Mutating a nanobody against insect Selenoprotein M

An arginine stood at the center of the site on Selenoprotein M from Neoptera, with the starting nanobody's aromatic side chains gathered around it. Every effect on binding reported here came from a calculation on modelled structures, not from an experiment.

Target: MAFKNVIFITLLCTYVAAFTNEDIVSARIESCRGCSLNRLPEVKKFIVEDVPAYDRVEVKYISGAPPELILLGTADNELERLPLSQLNREQCNELLQSKGFPKKNKKSEF

Starting nanobody: DVQLVESGGGLVQPGGSLRLSCAASESIANFFKVAWYRQGPGEQRELVAVIFNDGYTAYADSVKGRFTISRDNAKNMVYLLMSNLRPEDTAVYYCNRSPTGPWGQGTQVTVSS

Backbone model:
Amino acid sequence: MAFKNVIFITLLCTYVAAFTNEDIVSARIESCRGCSLNRLPEVKKFIVEDVPAYDRVEVKYISGAPPELILLGTADNELERLPLSQLNREQCNELLQSKGFPKKNKKSEF
Amino acid sequence: DVQLVESGGGLVQPGGSLRLSCAASESIANFFKVAWYRQGPGEQRELVAVIFNDGYTAYADSVKGRFTISRDNAKNMVYLLMSNLRPEDTAVYYCNRSPTGPWGQGTQVTVSS
């Protein structure tokens, strides 16, 4: 009966208190500056050339860190941490935009 | 090397209002964000409100609807307008660009009848 389905859905919603894109206020890109990032040229181009075109996104270089996208709430609290190492440049941009960060200064309108 | 100086605190009754000011020693137009934090007696410092470089604002749930953060790039000022103040808003208030400091002296807000 619908009662069991409602209880199950309600418990899943309350137990898995997932954030929504509305909870995301800012983002941080963490990465090393050289070493392993130099082995990821597509991700390096994203960080160096593309990230500056986004509002409310900043880069923090951390020695030895793999490239990651960290989604932040109002209190700079970490909501999600997404690895970038397996993504190409286009996928990095698409991921960031899917989280509510539009890219400024569109240069390719072909 | 950028200094942020808080002012405007004081003693107010519950339900009252105050406007806090955060004066910067250099242009705030290039700041990624500026935020107000507060630390009550025996409490950890917590974020109250933030304004980003694109003008986007966000608030802690405890102050949403009562507090408004704003900025004036021409005056190098960030403001926190606090309305409908409650005793639990009693704290030293700080403005900063980063949650890790360095912190200024802050400005004391005391809400008491």
């Amino acid at each position: 009966m619908a009662f069991k389905n409602v209880i199950f859905i309600t418990l899943l919603c309350t137990y898995v208190a997932a954030f929504t894109n509305e909870d995301i206020v800012s983002a941080r890109i963490e990465s090393c500056r050289g070493c392993s990032l130099n082995r990821l040229p597509e991700v390096k181009k994203f960080i160096v050339e593309d990230v500056p075109a986004y509002d409310r996104v900043e880069v923090k270089y951390i020695s030895g860190a793999p490239p990651e996208l960290i989604l932040l709430g109002t209190a700079d609290n970490e909501l999600e941490r997404l690895p970038l190492s397996q993504l190409n440049r286009e996928q990095c941009n698409e991921l960031l935009q899917s989280k509510g960060f539009p890219k400024k200064n569109k240069k390719s309108e072909f | 090397d950028v200094q942020l100086v808080e002012s405007g605190g004081g003693l107010v009754q519950p339900g009252g209002s105050l406007r806090l000011s955060c004066a910067a020693s250099e242009s705030i137009a290039n700041f990624f964000k500026v935020a107000w934090y507060r630390q009550g007696p025996g409490e950890q410092r917590e974020l109250v409100a933030v304004i980003f470089n694109d003008g986007y604002t966000a608030y802690a749930d405890s102050v949403k609807g009562r507090f408004t953060i704003s900025r004036d790039n021409a005056k190098n000022m960030v403001y926190l307008l606090m309305s409908n103040l409650r005793p639990e808003d009693t704290a030293v208030y700080y403005c900063n660009r980063s949650p890790t400091g360095p912190w200024g002296q802050g400005t004391q807000v005391t809400v008491s009848s």

Numbering is sequential along each chain. The arginine was target R56, contacted by binder F32 in CDR1 and F52, D54 and Y56 in CDR2. Nearby, binder K33 formed a salt bridge with target D76, and framework L47 rested on target T74 and A75. All mutations were in the binder and were made on the running best, initially this starting design.

The first mutant combined F32Y, A58G and P99W. F32 had lain against target R56, V57 and E58, A58 against target V25 and T74, and P99 in CDR3 had grazed target D76. The predicted effect was strongly negative. No reliable bound arrangement emerged, so the loss could not be traced to one mutation.

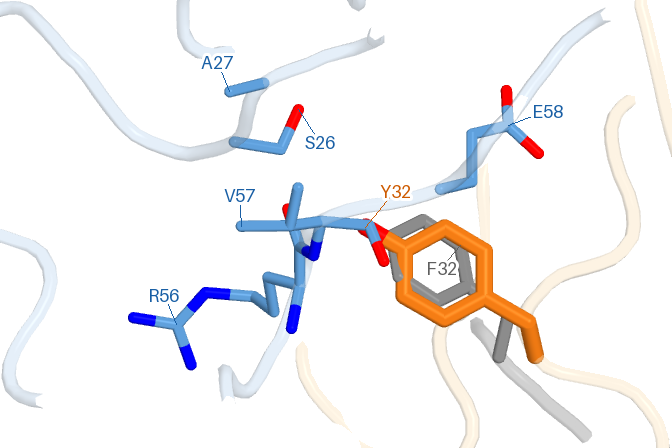
F32Y near target R56, V57 and E58, with the old side chain gray, the new one orange and target residues blue. In every panel, a dashed line is a polar contact in that particular model; the text counts only contacts that most of the models share.

F32L, F52I and Y56F came next. All three original rings had touched target R56, and F52 also covered target V25 and S26. This mutant was expected to be a much weaker binder and had no dependable pose. Branched aliphatic side chains may have been poor substitutes for flat rings beside an arginine.

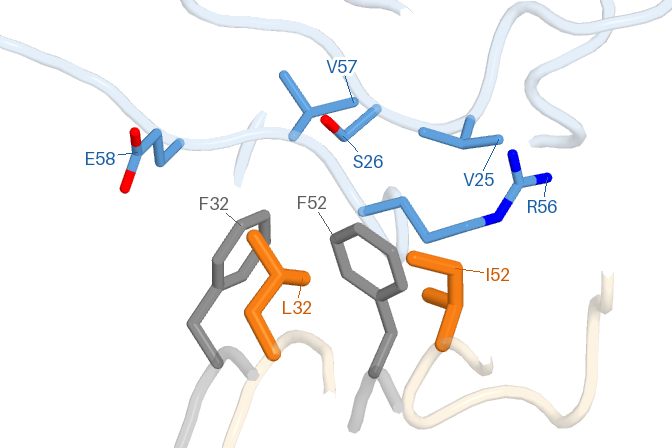
F32L and F52I with target V25, S26, R56, V57 and E58.

F32D with F52Y changed the two phenylalanines contacting target R56, and was computed to be highly unfavorable. The placement of the binder became uncertain. Aspartate might seem a good partner for arginine, but it gave up a broad nonpolar face and may have been repelled by target E58.

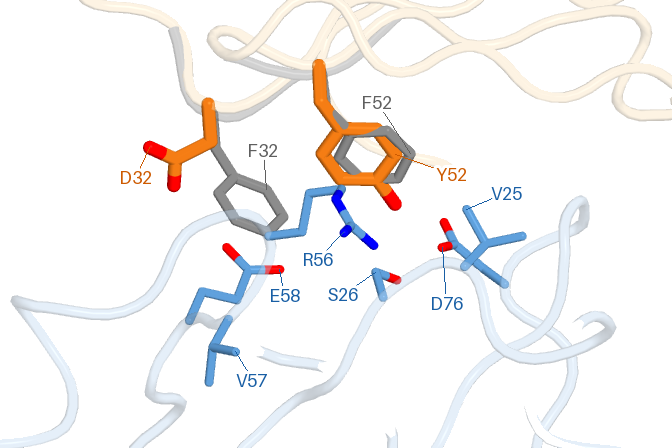
F52Y and F32D laid onto the earlier pose, near target V25, R56 and E58.

F32S and F52H replaced the same pair, which spanned target V25, S26 and R56 through E58. A large drop in binding was predicted, again without a trustworthy pose. Smaller, more polar residues presumably covered this surface less well.

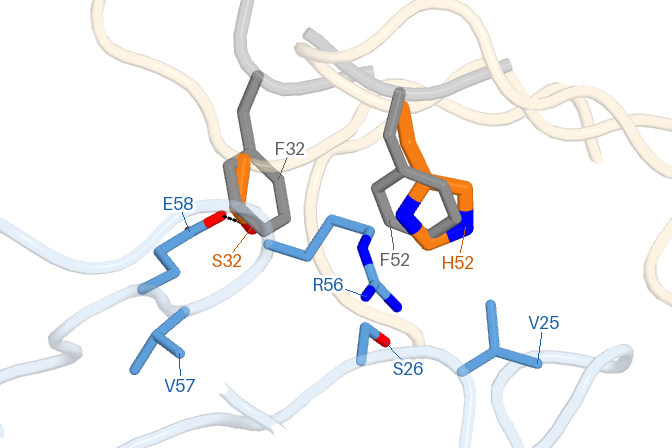
F32S and F52H beside target V25, S26, R56, V57 and E58.

F32L and Y56F altered the ring on target R56 through E58 and the ring on target V25 and R56. They were predicted to impair binding severely, and the complex could not be modelled with confidence. Keeping F52 was evidently not enough.

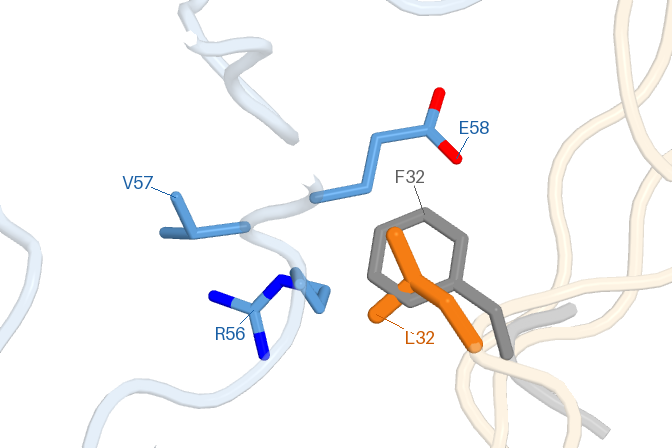
F32L next to target R56, V57 and E58.

V50I, F52D and Y59W changed two residues that only brushed target T74, plus the ring over target V25, S26 and R56. The combination was computed to be very unfavorable, with no settled pose. Putting a charge against the nonpolar valine was a plausible cause, though it was not isolated.

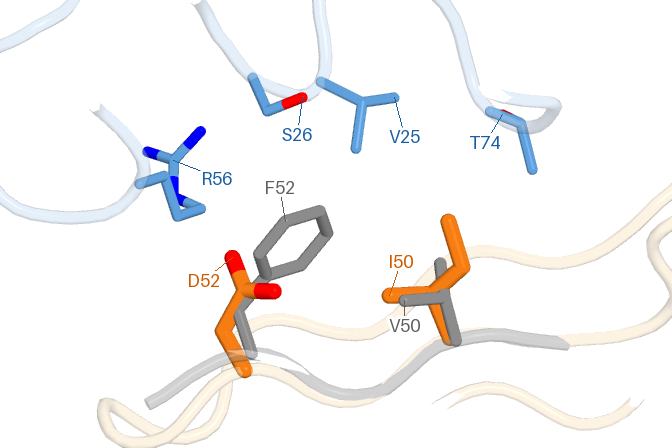
F52D and V50I laid onto the earlier pose, with target V25, S26, R56 and T74.

K33H and A58N replaced the lysine paired with target D76 and the alanine on target V25 and T74. A far weaker binder was expected, and no convincing complex formed. Histidine is shorter than lysine and mostly neutral, so the salt bridge was probably lost.

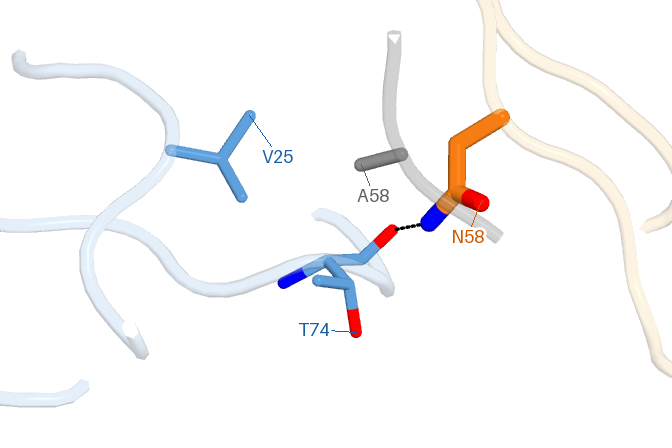
A58N beside target V25 and T74.

F32Y, Y56A and P99A affected two rings on target R56 and the light touch on target D76. The predicted effect was heavily negative, and the pose was too uncertain to interpret. Every mutant that changed F32 had fared badly, although each carried other mutations.

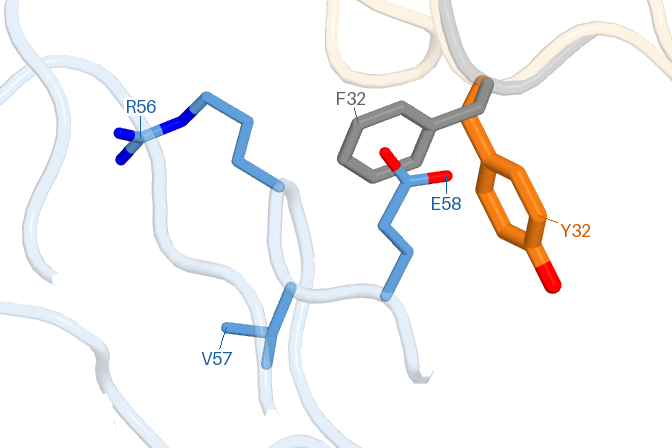
F32Y laid onto the earlier pose, near target R56, V57 and E58.

D54L was then paired with Y56F. Binder D54 had a salt bridge to target R56 but sat close to the like-charged target D55, while Y56 lay on target V25 and R56. The pair was predicted to improve binding and became the running best. The pose shifted, and L54 contacted target Y54, D55 and K104. Binder residues 53 through 56 now made backbone hydrogen bonds to target D55, while A58 left target T74. Removing the repulsion probably let CDR2 settle around D55, which outweighed the salt bridge. Since Y56F was tolerated here, F32L also became the likelier culprit in their earlier pairing.

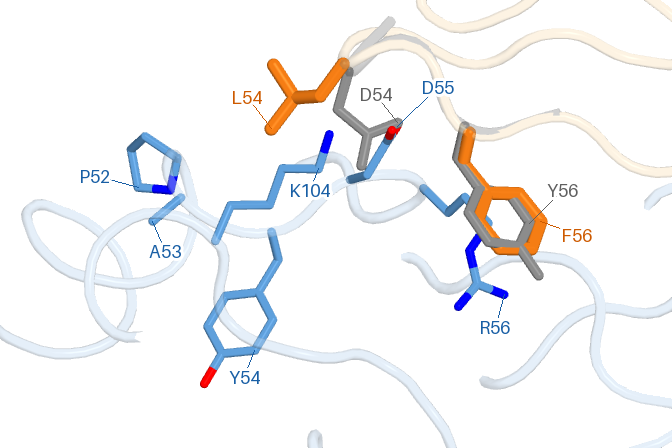
D54L and Y56F, with the old binder laid onto the new pose, near target Y54, D55, R56 and K104.

F52Y, N53L and L54Q followed. F52 still covered target V25, S26 and R56, and both N53 and L54 hydrogen-bonded to target D55 through their backbones. The mutant was computed to be much less favorable than the running best and lacked a credible pose. As in every other mutant at position 52, losing phenylalanine was suspect, even with tyrosine in its place.

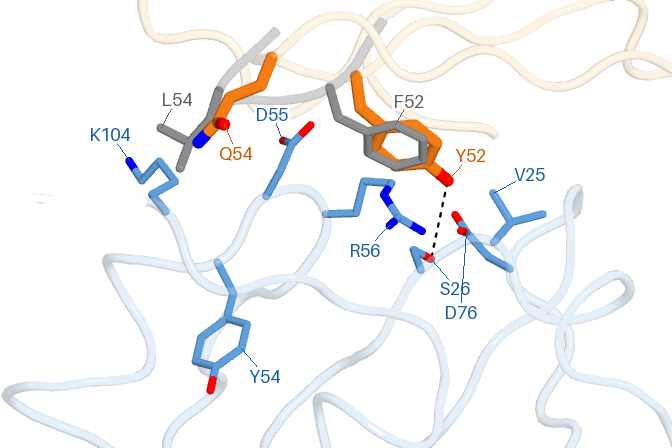
L54Q and F52Y among target V25, S26, D55, R56 and K104.

A58R was tried alone, at an alanine that by then had no consistent contact with the target. It was expected to be a stronger binder and became the running best. R58 reached target V25, probably because its long side chain bridged a gap that alanine could not. A positive charge may also have suited the acidic stretch around target E22.

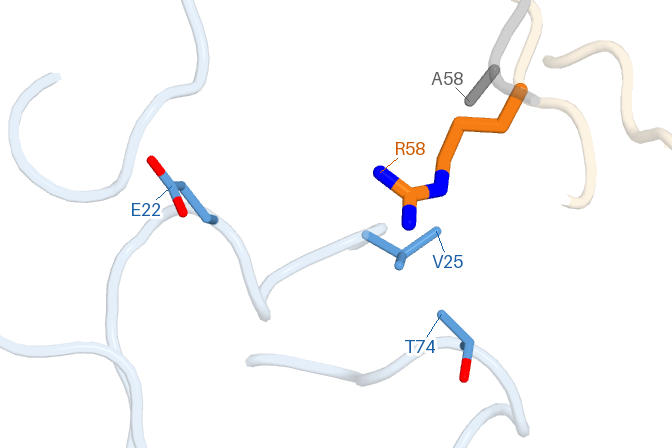
A58R with target E22, V25 and T74.

N53R and P99Y were applied together. N53 had bonded to the backbone of target Y54 and R56 as well as to D55, and P99 rested on target D76. The predicted effect was positive, and both were carried forward. R53 kept only the backbone bond to D55, but Y99 lay across target A75 and D76 and made a backbone hydrogen bond to D76. Binder L47 gained contact with target V25 and T74, and R58 bonded to the backbone of target E22. The tyrosine's wider coverage was a likely contributor, though the two mutations were not separated.

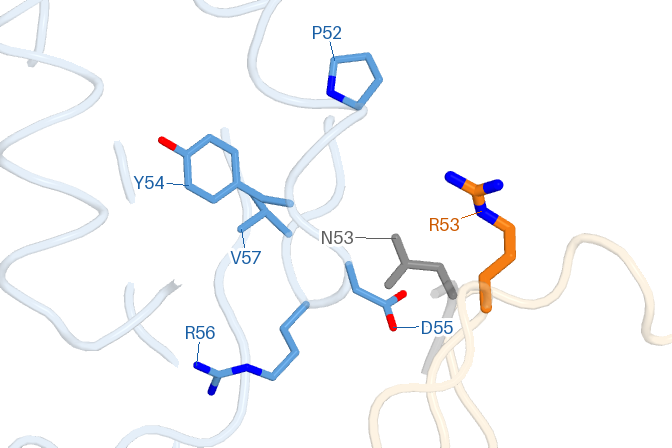
N53R near target Y54, D55 and R56.

R58L and Y99R replaced the arginine, now bonded to the backbone of target E22 and I24, and the tyrosine on target A75 and D76. They were predicted to impair binding. L58 still touched V25 but its side chain could not donate hydrogen bonds, and R99 touched only A75, forming no salt bridge with D76. The pose moved, and binder L47 and F52 both lost V25. Nonpolar contact alone seemed insufficient at position 58.

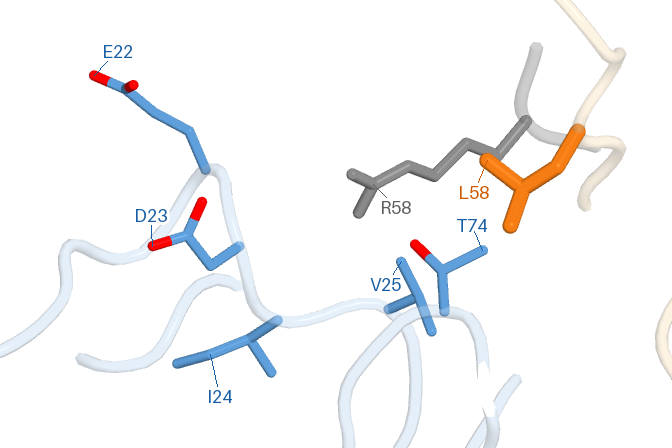
R58L beside target E22, I24 and V25.

F31I, R58K and Y99P changed those two positions again, along with a phenylalanine that had no steady target contact. A much weaker binder was expected. I31 stayed clear of the target, and P99 touched target A75 and D76 without the hydrogen bond. K58 reached target V25 but made neither bond to the target backbone, and binder L47 lost V25. That suggested arginine's guanidinium group offered more than positive charge.

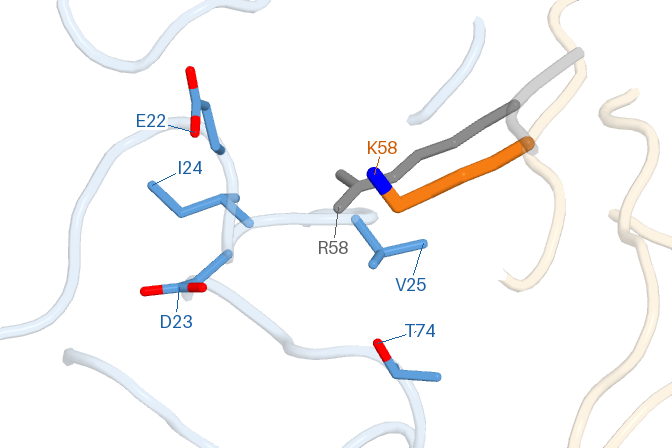
R58K beside target E22, I24 and V25.

L54D and Y99F replaced the leucine against target D55 and the tyrosine on target A75 and D76. The result was computed to be strongly unfavorable. D54 regained its salt bridge with target R56 but again sat near target D55. The pose shifted, binder residues 53 through 55 lost their backbone bonds to D55, and F99 only skimmed D76. This fitted the idea of repulsion at position 54, although the missing hydroxyl at 99 may have contributed.

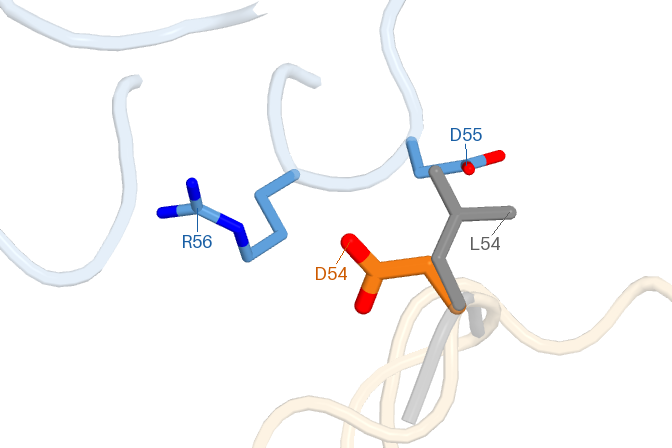
L54D, with the old binder laid onto the new pose, near target D55 and R56.

F31I, L54G and F56Q changed the noncontacting phenylalanine and two residues that both lay against target D55 and bonded to it through their backbones. They were predicted to improve binding and were kept. G54 and Q56 preserved those bonds, Q56 still leaned on D55, and I31 remained out of contact. Binder R53 lost its bond to D55, and R58 lost contact with target V25. The contacts did not explain the gain, but they suggested that large hydrophobic side chains were unnecessary at 54 and 56.

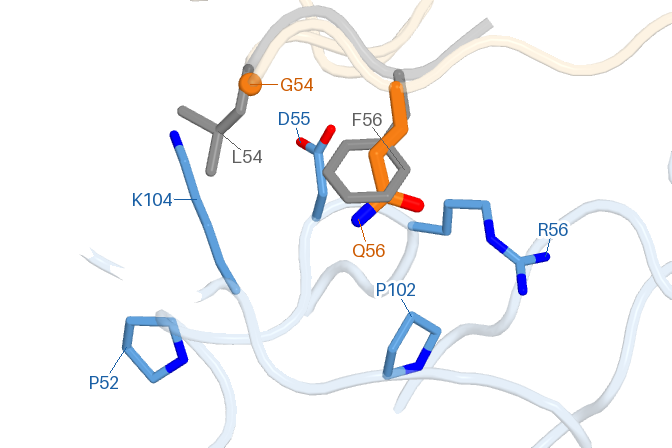
F56Q and L54G near target D55, R56 and K104.

That mutant was the best overall, with a confidently modelled interface and far stronger predicted binding than the start. It carried F31I, N53R, D54G, Y56Q, A58R and P99Y.

Final nanobody: DVQLVESGGGLVQPGGSLRLSCAASESIANIFKVAWYRQGPGEQRELVAVIFRGGQTRYADSVKGRFTISRDNAKNMVYLLMSNLRPEDTAVYYCNRSYTGPWGQGTQVTVSS

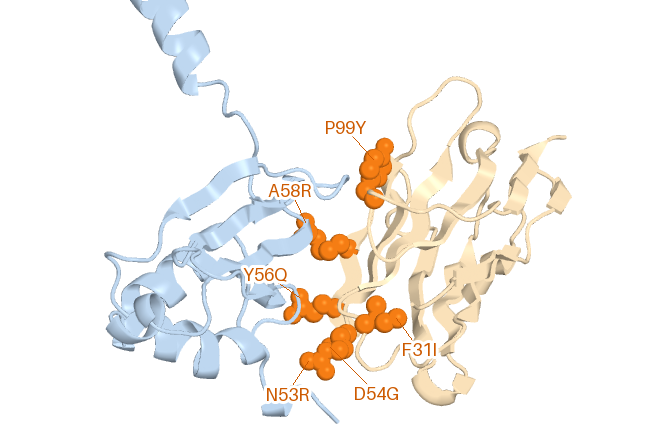
The whole final complex, with the target pale blue, the binder pale orange and side chains that differ from the start as orange spheres.

The predictions favored keeping phenylalanine at binder 32 and 52, over target V25, S26 and R56 through E58, with framework L47 on target V25 and T74. They favored lysine at 33 and tyrosine at 99 for target D76, and arginine at 58 to reach the backbone of target E22 and I24. Around target D55, they favored a CDR2 backbone able to hydrogen-bond, with uncharged residues such as glycine at 54 and glutamine at 56. The changes to avoid were an acid at 54, even one paired with target R56, and seemingly conservative swaps at 32, 33, 52, 58 and 99, bearing in mind that those were only tested alongside other mutations.